# Editing a nanobody against an AAA family ATPase

The target is an AAA family ATPase from Actinomycetes, possibly a single domain of the protein.

Target sequence: MRAVVITGAPGVGKTRLGHQLVTRYGMPAAAMDCDPIVHPWNGGEEVYDLMASTVRAALPVYREWGARVVIVTGVVLAGRAYERFQKVFEELGAEAVYYGLRADPEALAARIESDAGGRLFVEGRLAERHLDAEVPDVPGVRLVDTTRLTLMEVADAVAALERADLGPTVTGG

Starting nanobody, numbered sequentially along the chain: QVQLQESGGGLVQPGGSLRLSCAASGSVSDIVNEGWYRQPPGKQREWVATIKKDGTLFYADSVKGRFAISRDNAKNTVYLQMNDLKPEDTAVYYCNAATLYRESWGQGTQVTVSS

This is the structural model for those sequences.
Amino acid sequence: MRAVVITGAPGVGKTRLGHQLVTRYGMPAAAMDCDPIVHPWNGGEEVYDLMASTVRAALPVYREWGARVVIVTGVVLAGRAYERFQKVFEELGAEAVYYGLRADPEALAARIESDAGGRLFVEGRLAERHLDAEVPDVPGVRLVDTTRLTLMEVADAVAALERADLGPTVTGG
Amino acid sequence: QVQLQESGGGLVQPGGSLRLSCAASGSVSDIVNEGWYRQPPGKQREWVATIKKDGTLFYADSVKGRFAISRDNAKNTVYLQMNDLKPEDTAVYYCNAATLYRESWGQGTQVTVSS
Repeated sequence: MRAVVITGAPGVGKTRLGHQLVTRYGMPAAAMDCDPIVHPWNGGEEVYDLMASTVRAALPVYREWGARVVIVTGVVLAGRAYERFQKVFEELGAEAVYYGLRADPEALAARIESDAGGRLFVEGRLAERHLDAEVPDVPGVRLVDTTRLTLMEVADAVAALERADLGPTVTGG
Repeated sequence: QVQLQESGGGLVQPGGSLRLSCAASGSVSDIVNEGWYRQPPGKQREWVATIKKDGTLFYADSVKGRFAISRDNAKNTVYLQMNDLKPEDTAVYYCNAATLYRESWGQGTQVTVSS
């Protein structure tokens, strides 16, 4: 079973990206968004332990269902979080691949503005911290520059990279 | 834990048929699904079909209507019936078995479709 971890810059629509990608594998695939289901009262490094434990509990359910690919979103790979996820995937014999979505600060700001009502956390420069935290510290991460891409074009770019690994069952369309 | 042995490969003409077998041994009661993959010459290994423990079947679009996966629980054997074979079906075919916590692979069997 392949675990496809997608993380990075806010405002790209990583949950919707997961939903778009599951239809492209040509094999049993599922998407899992940790963000709405992992919400501890106290935050901090305990959030990462809870996220990793949740993924550890969920992946066997997807495997029993018959998933060949599980797309994991709503996770942060900053600090020691990457090591926790690696341990989970190793313990489960899952092949992990990591995609880091990045965008230039101007494009992130434009996405925040176009997301009317200001739902994204602009205070405290979350977009900039998120970008910095996820790129430099993840070994072998596959970077996808989303600066000039729509969601569908991001899905096409990720699917093309997945097709290189998994062959022609993965489609662009 | 689970050991897999494929058999039934060979040389066949286009439009012909073959049946592949995958015998499982070891911790076979722990298997939650089984399936077939193939690796065409010079290409990546690709998924072909899955049979779940409950009998649910999944097929790749490229083989739907031509291939049929089945299981004999008494023999712990999974079959791939391949009909209307095409030159593009030429590959090494691997069987796979999953438990909740790991996967096992066979060593593969060669299928060659040649006119």

Every structure and outcome here is a computed prediction, and none is a laboratory measurement.

## 1. Candidate L100E

The binder's Leu100, in CDR3, packs against Pro60 and Glu64 on a target helix, and its backbone hydrogen-bonds to the target's Arg63. Checked in silico, L100E looks like a large downgrade from the starting design.

The prediction no longer settles on a reliable pose. Glutamate would replace a nonpolar side chain with a negative charge beside the target's Glu64, so repulsion is a likely cause.

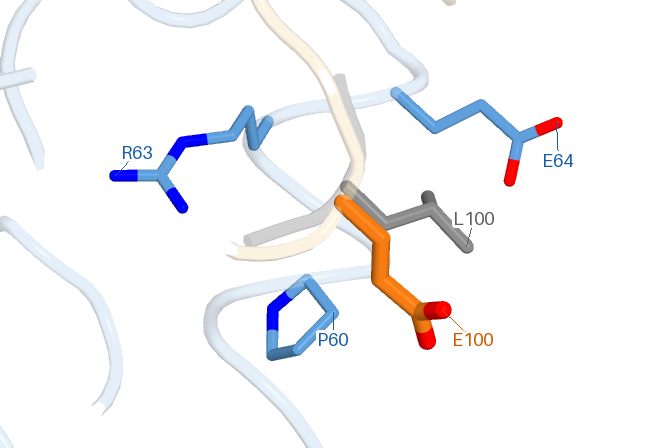
L100E near the target's Pro60, Arg63 and Glu64, with the old side chain in gray, the new one in orange and target residues in blue. Only one of the repeated predictions is pictured each time, with dashes for its possible hydrogen bonds; some don't hold up in repeat predictions, and the text doesn't count them.

## 2. Candidate F58Y and T99I

In the binder, Phe58 of CDR2 rests on the target's Pro28, while Thr99 of CDR3 only grazes the target's Arg63. Next to the starting design, this candidate is predicted to bind far worse.

No dependable pose emerges. The added hydroxyl at 58 may be awkward to accommodate, or isoleucine may disturb CDR3, but the two edits cannot be judged separately.

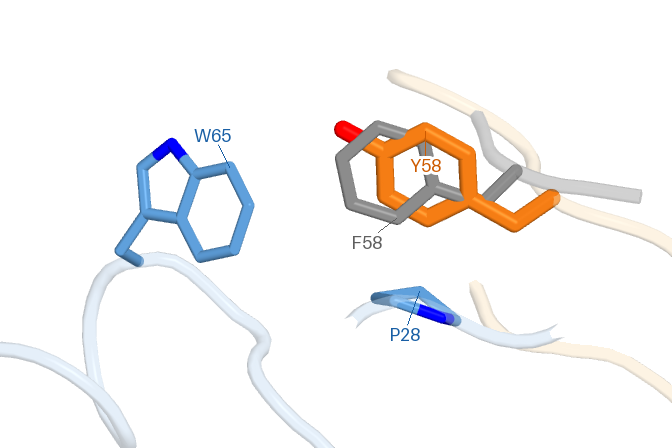
F58Y with the target's Pro28 and Trp65.

## 3. Candidate V32G

The binder's Val32, in CDR1, packs against the target's Glu64. The computed binding outlook for V32G is negative, and the starting design stays.

Glycine hardly reaches Glu64. The binder's Asn33 gains contacts with the target's Glu64 backbone and Gly66, but its Ala98 and Tyr101 lose their packing on the target's Arg63 and Leu92, respectively. Valine probably both covers the helix and helps seat the neighboring CDR3.

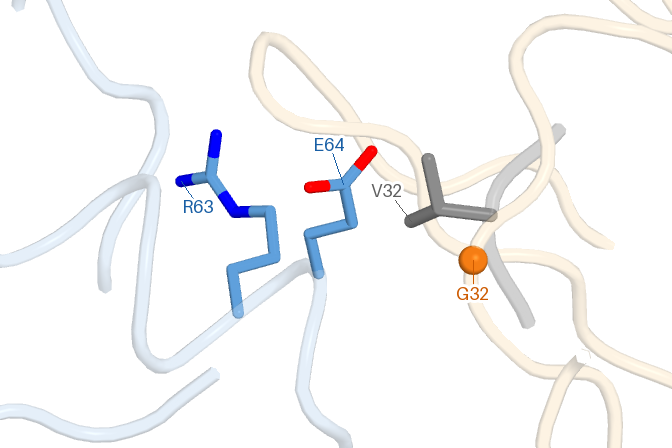
V32G with the target's Arg63 and Glu64.

## 4. Candidate Y101H

The binder's Tyr101, in CDR3, lies against the target's Pro60 and Leu92 and makes a backbone hydrogen bond to its Arg63. The predicted outcome for Y101H is a wash, so the edit is not kept.

Histidine retains both packing contacts but loses the hydrogen bond. Elsewhere, the binder's Trp47 now packs on the target's Arg68, and its Glu103 on the target's Arg63. A smaller ring seems sufficient to cover this nonpolar patch.

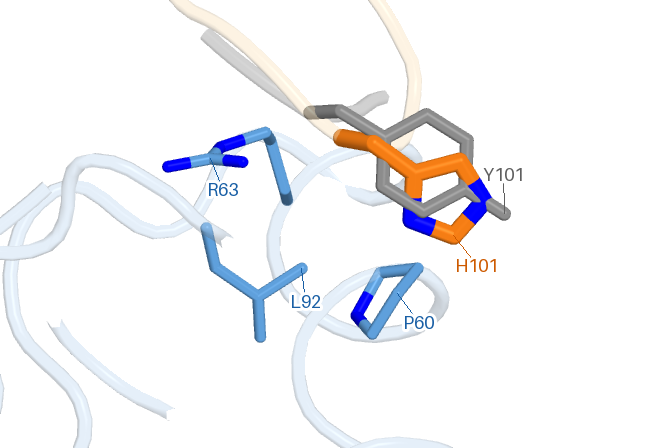
Y101H with the target's Pro60, Arg63 and Leu92.

## 5. Candidate L100R and Y101M

The binder's Leu100 covers the target's Pro60 and Glu64, and its Tyr101 covers Pro60 and Leu92. Both backbones bond to the target's Arg63. According to the prediction, this candidate binds better than the starting design, and it becomes the best design so far.

Arg100 stays on Pro60 and forms a salt bridge with Glu64, while Met101 preserves the tyrosine's contacts. Both backbone bonds survive, and the extra packing by the binder's Trp47 and Glu103 reappears. Charge pairing is an attractive explanation, given how glutamate fared at 100, but methionine may contribute too.

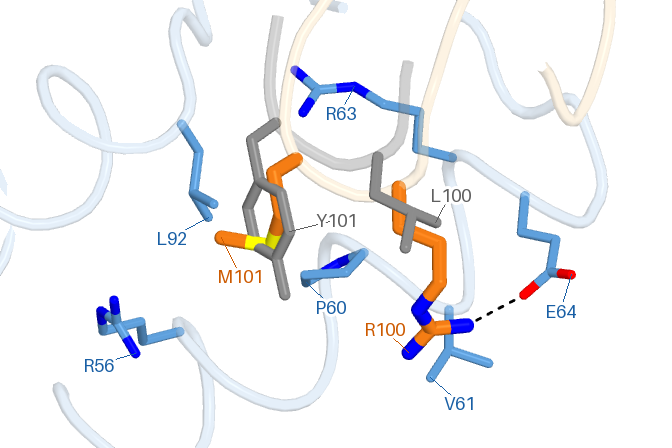
L100R and Y101M with target residues including Pro60, Arg63, Glu64 and Leu92.

## 6. Candidate T99P

The binder's Thr99 directly precedes Arg100 and has only a glancing contact with the target's Arg63. In silico, T99P looks like a major step down from the best design so far.

The complex cannot be placed with confidence. Proline removes a backbone NH and restricts the chain, which may distort the stretch of CDR3 that meets the helix. A residue with little direct contact can still matter for loop shape.

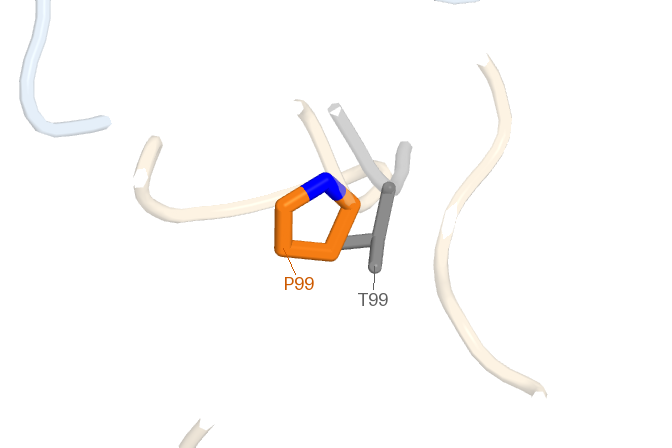
T99P, with no target residue close enough to be drawn.

## 7. Candidate N33Q

The binder's Asn33, in CDR1, hydrogen-bonds to the backbone of the target's Arg63. Next to the best design so far, N33Q is expected to bind about equally well, and it is not carried forward.

The longer glutamine keeps that bond, packs on the target's Gly66 and Arg68, and hydrogen-bonds to Arg68. However, the binder's Trp47 loses its packing on Arg68, and its Met101 loses the backbone bond to Arg63. The gains and losses plausibly cancel.

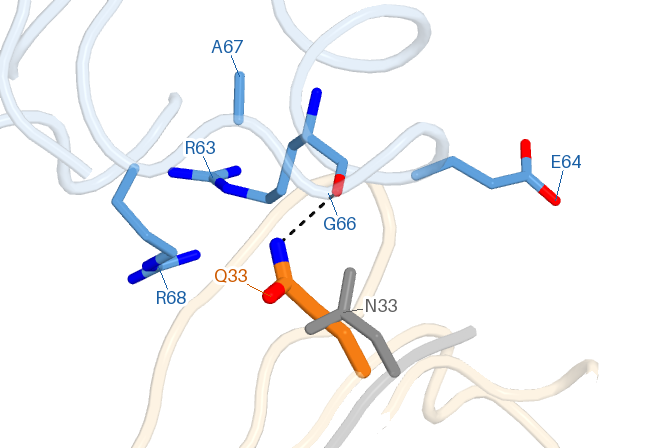
N33Q with target residues including Arg63, Gly66 and Arg68.

## 8. Candidate K52R and R102P

The binder's Lys52, in CDR2, packs on the target's Trp65 and hydrogen-bonds to its backbone. The binder's Arg102, in CDR3, just brushes the target's Arg63. The modelled binding outlook is strongly negative, and neither edit is kept.

Arg52 reproduces the lysine's contacts, and Pro102 only skims the target's Arg63, Leu92 and Gly93. The binder's Met101 loses its packing on the target's Pro60 and Leu92, and its Gln44 loses the target's Asp165. This suggests that proline displaces its neighbor, although neither edit is tested alone.

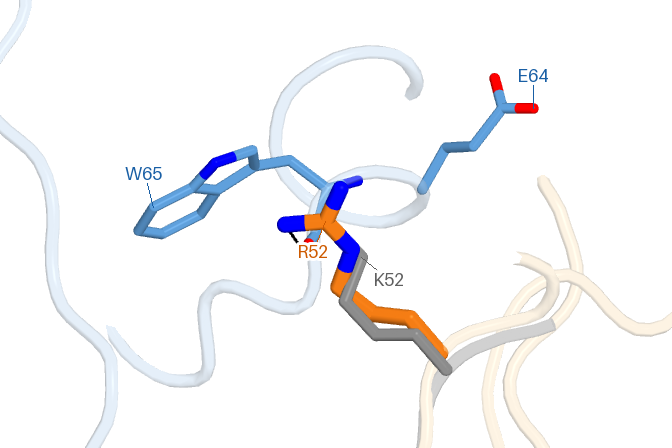
K52R with the target's Glu64 and Trp65.

## 9. Candidate E103D

The binder's Glu103, in CDR3, forms salt bridges with the target's Arg63 and Arg68, packs on Arg63, and hydrogen-bonds to the backbone of the target's Met1. Against the best design so far, the predicted outcome for E103D is a gain, and the edit is adopted.

Aspartate keeps both salt bridges and the hydrogen bond. The packing on Arg63 disappears, as does that of the binder's Trp47 on Arg68, so the contacts alone do not explain the gain. Perhaps the shorter side chain holds the same charge in place with less freedom to lose.

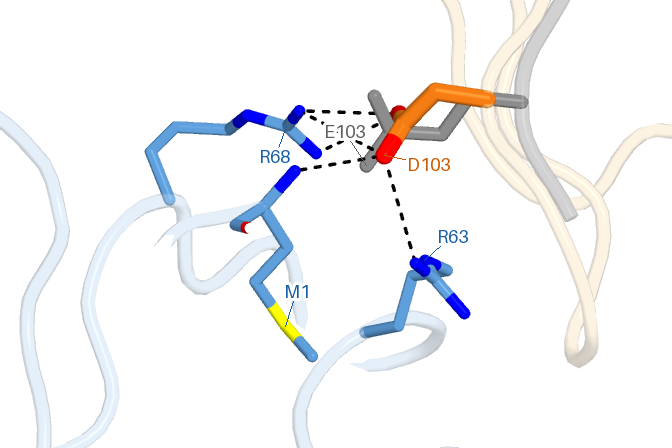
E103D with the target's Met1, Arg63 and Arg68.

## 10. Candidate K52N and D103E

The binder's Lys52 lies along the target's Trp65 and bonds to its backbone, while the binder's Asp103 engages the target's Met1, Arg63 and Arg68. According to the prediction, this candidate binds far worse than the best design so far.

Asn52 keeps the hydrogen bond but no longer packs on Trp65. Glu103 retains the polar contacts and adds packing on Met1. The binder's Asn33 and Asn96 gain hydrogen bonds to Arg68, and its Gln44 trades packing on the target's Leu166 for a bond to that residue's backbone. Undoing E103D probably explains part of the loss, and removing lysine's long carbon chain from Trp65 may add to it.

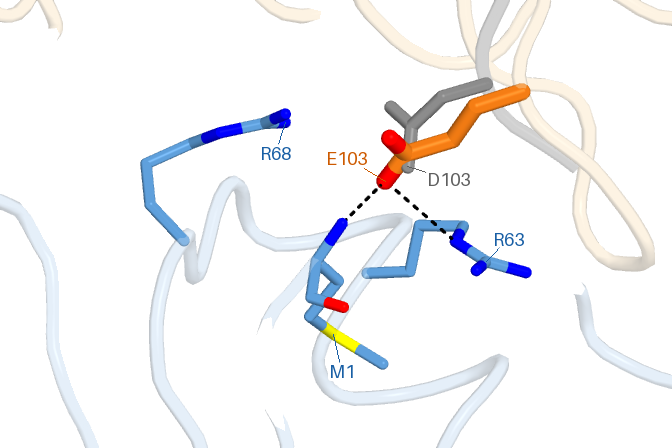
D103E with the target's Met1, Arg63 and Arg68.

## 11. Candidate R100A

The binder's Arg100 packs on the target's Pro60 and Glu64, pairs with the charge of Glu64, and bonds through its backbone to the target's Arg63. Checked computationally, R100A looks like a severe downgrade.

Only the backbone bond remains, and the binder's Tyr37 also stops packing on the target's Arg68. This single edit shows that the side chain matters in the model. Since uncharged leucine also supports a bound pose, alanine probably suffers from lost bulk as well as lost charge.

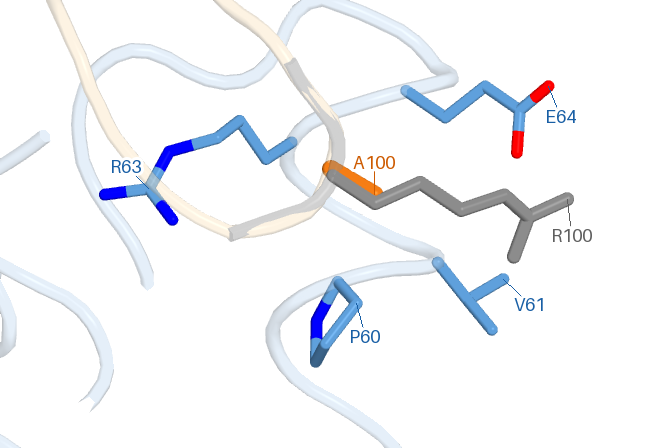
R100A with the target's Pro60, Val61, Arg63 and Glu64.

## 12. Candidate F58W

The binder's Phe58 packs only on Pro28, in a target loop. Compared with the best design so far, F58W is predicted to bind better, and it is carried forward.

Tryptophan keeps Pro28 and also reaches the target's Trp65 and Gly66. Its broader ring system probably helps by spanning the gap between that loop and the end of the helix.

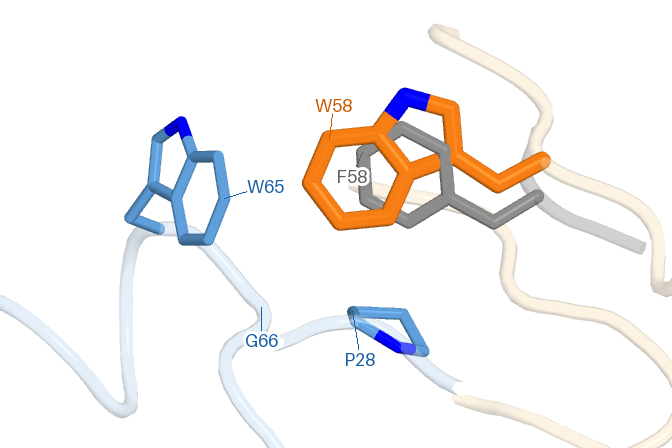
F58W with the target's Pro28, Trp65 and Gly66.

## 13. Candidate D54S

The binder's Asp54, in CDR2, makes no lasting contact with the target. The computed binding outlook for D54S is neutral, so aspartate stays.

Serine finds no partner either. The position seems to lie outside the interface, where removing this charge matters little.

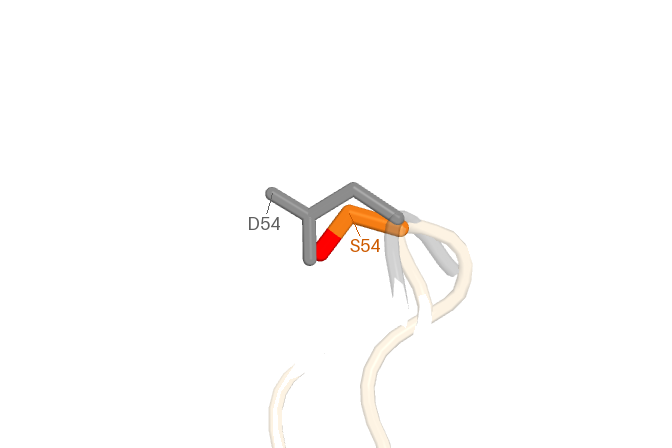
D54S, with no target residue near enough to appear.

## 14. Candidate D103R

The binder's Asp103 bridges the target's Arg63 and Arg68 and bonds to the backbone of its Met1. Relative to the best design so far, the predicted outcome for D103R is a heavy loss.

No trustworthy pose is found. Arginine would remove both salt bridges and put a bulky positive group beside two others, a likely source of repulsion.

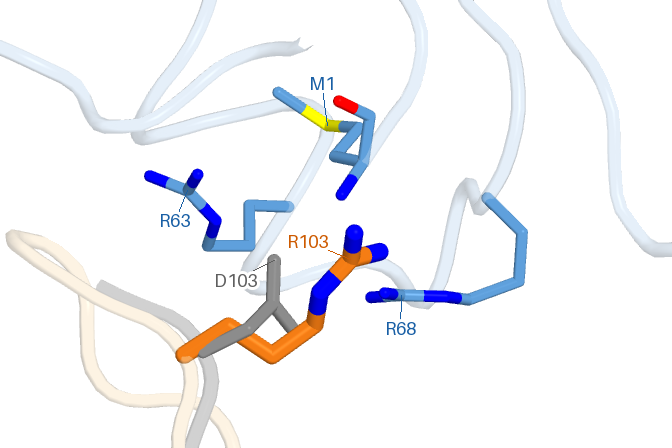
D103R laid onto the earlier design's pose, with the target's Met1, Arg63 and Arg68.

## 15. Candidate K53R and N96S

The binder's Lys53, in CDR2, has no consistent target contact, and its Asn96, in CDR3, now makes only marginal contact with the target's Arg68. According to the prediction, this candidate binds much like the best design so far, and neither edit is kept.

Neither Arg53 nor Ser96 holds a contact with the target. Both positions appear peripheral in this design.

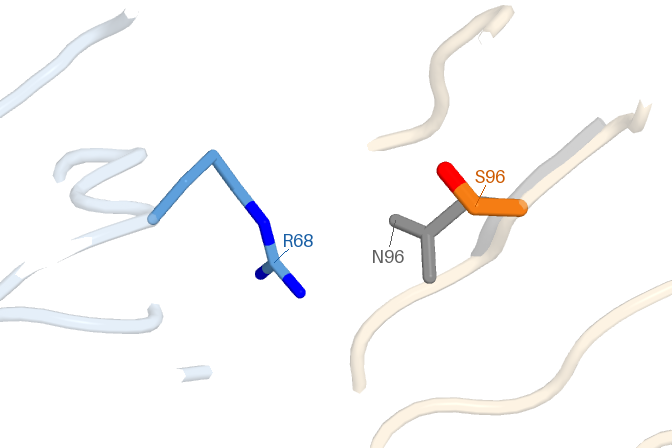
N96S with the target's Arg68.

## What this target wants from a binder

The best design overall is candidate 12, carrying F58W, L100R, Y101M and E103D. It has a confidently modelled interface and is predicted to bind far better than the starting nanobody.

Final sequence: QVQLQESGGGLVQPGGSLRLSCAASGSVSDIVNEGWYRQPPGKQREWVATIKKDGTLWYADSVKGRFAISRDNAKNTVYLQMNDLKPEDTAVYYCNAATRMRDSWGQGTQVTVSS

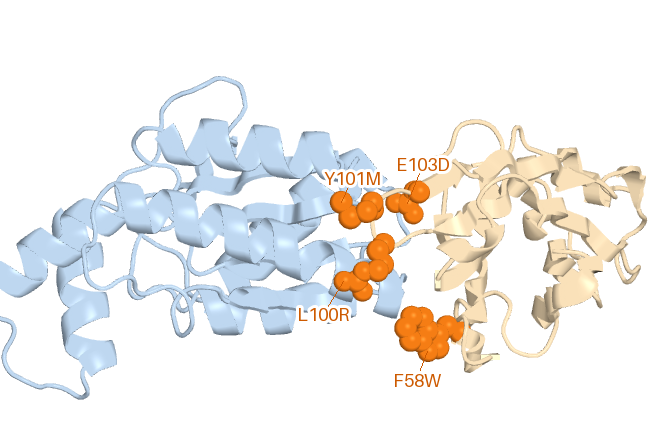
The whole final complex, with the target in pale blue, the binder in pale orange and side chains that differ from the start as orange spheres.

The predictions favor a CDR3 that matches the target's local charges. Binder position 100 suits a long, positive side chain that covers the target's Pro60 and pairs with its Glu64. Position 103 suits an acid, preferably aspartate, facing the target's Arg63 and Arg68. Between them, position 101 covers the target's Pro60 and Leu92, a job that methionine, tyrosine and histidine can all do.

Around this core, the predictions favor tryptophan at binder position 58 over the target's Pro28, Trp65 and Gly66, valine at 32 against its Glu64, and an amide at 33 for its Arg63 backbone. A long side chain at 52 along the target's Trp65 may also help. The binder's framework adds support, including Tyr37 on the target's Arg68 and Trp47 on its Met27 and Pro28, though neither is edited here.

The predictions disfavor glutamate at binder position 100, arginine at 103, trimming away the side chain at 32 or 100, and proline at 99 and possibly 102. The edits tried at 53, 54 and 96 make little predicted difference.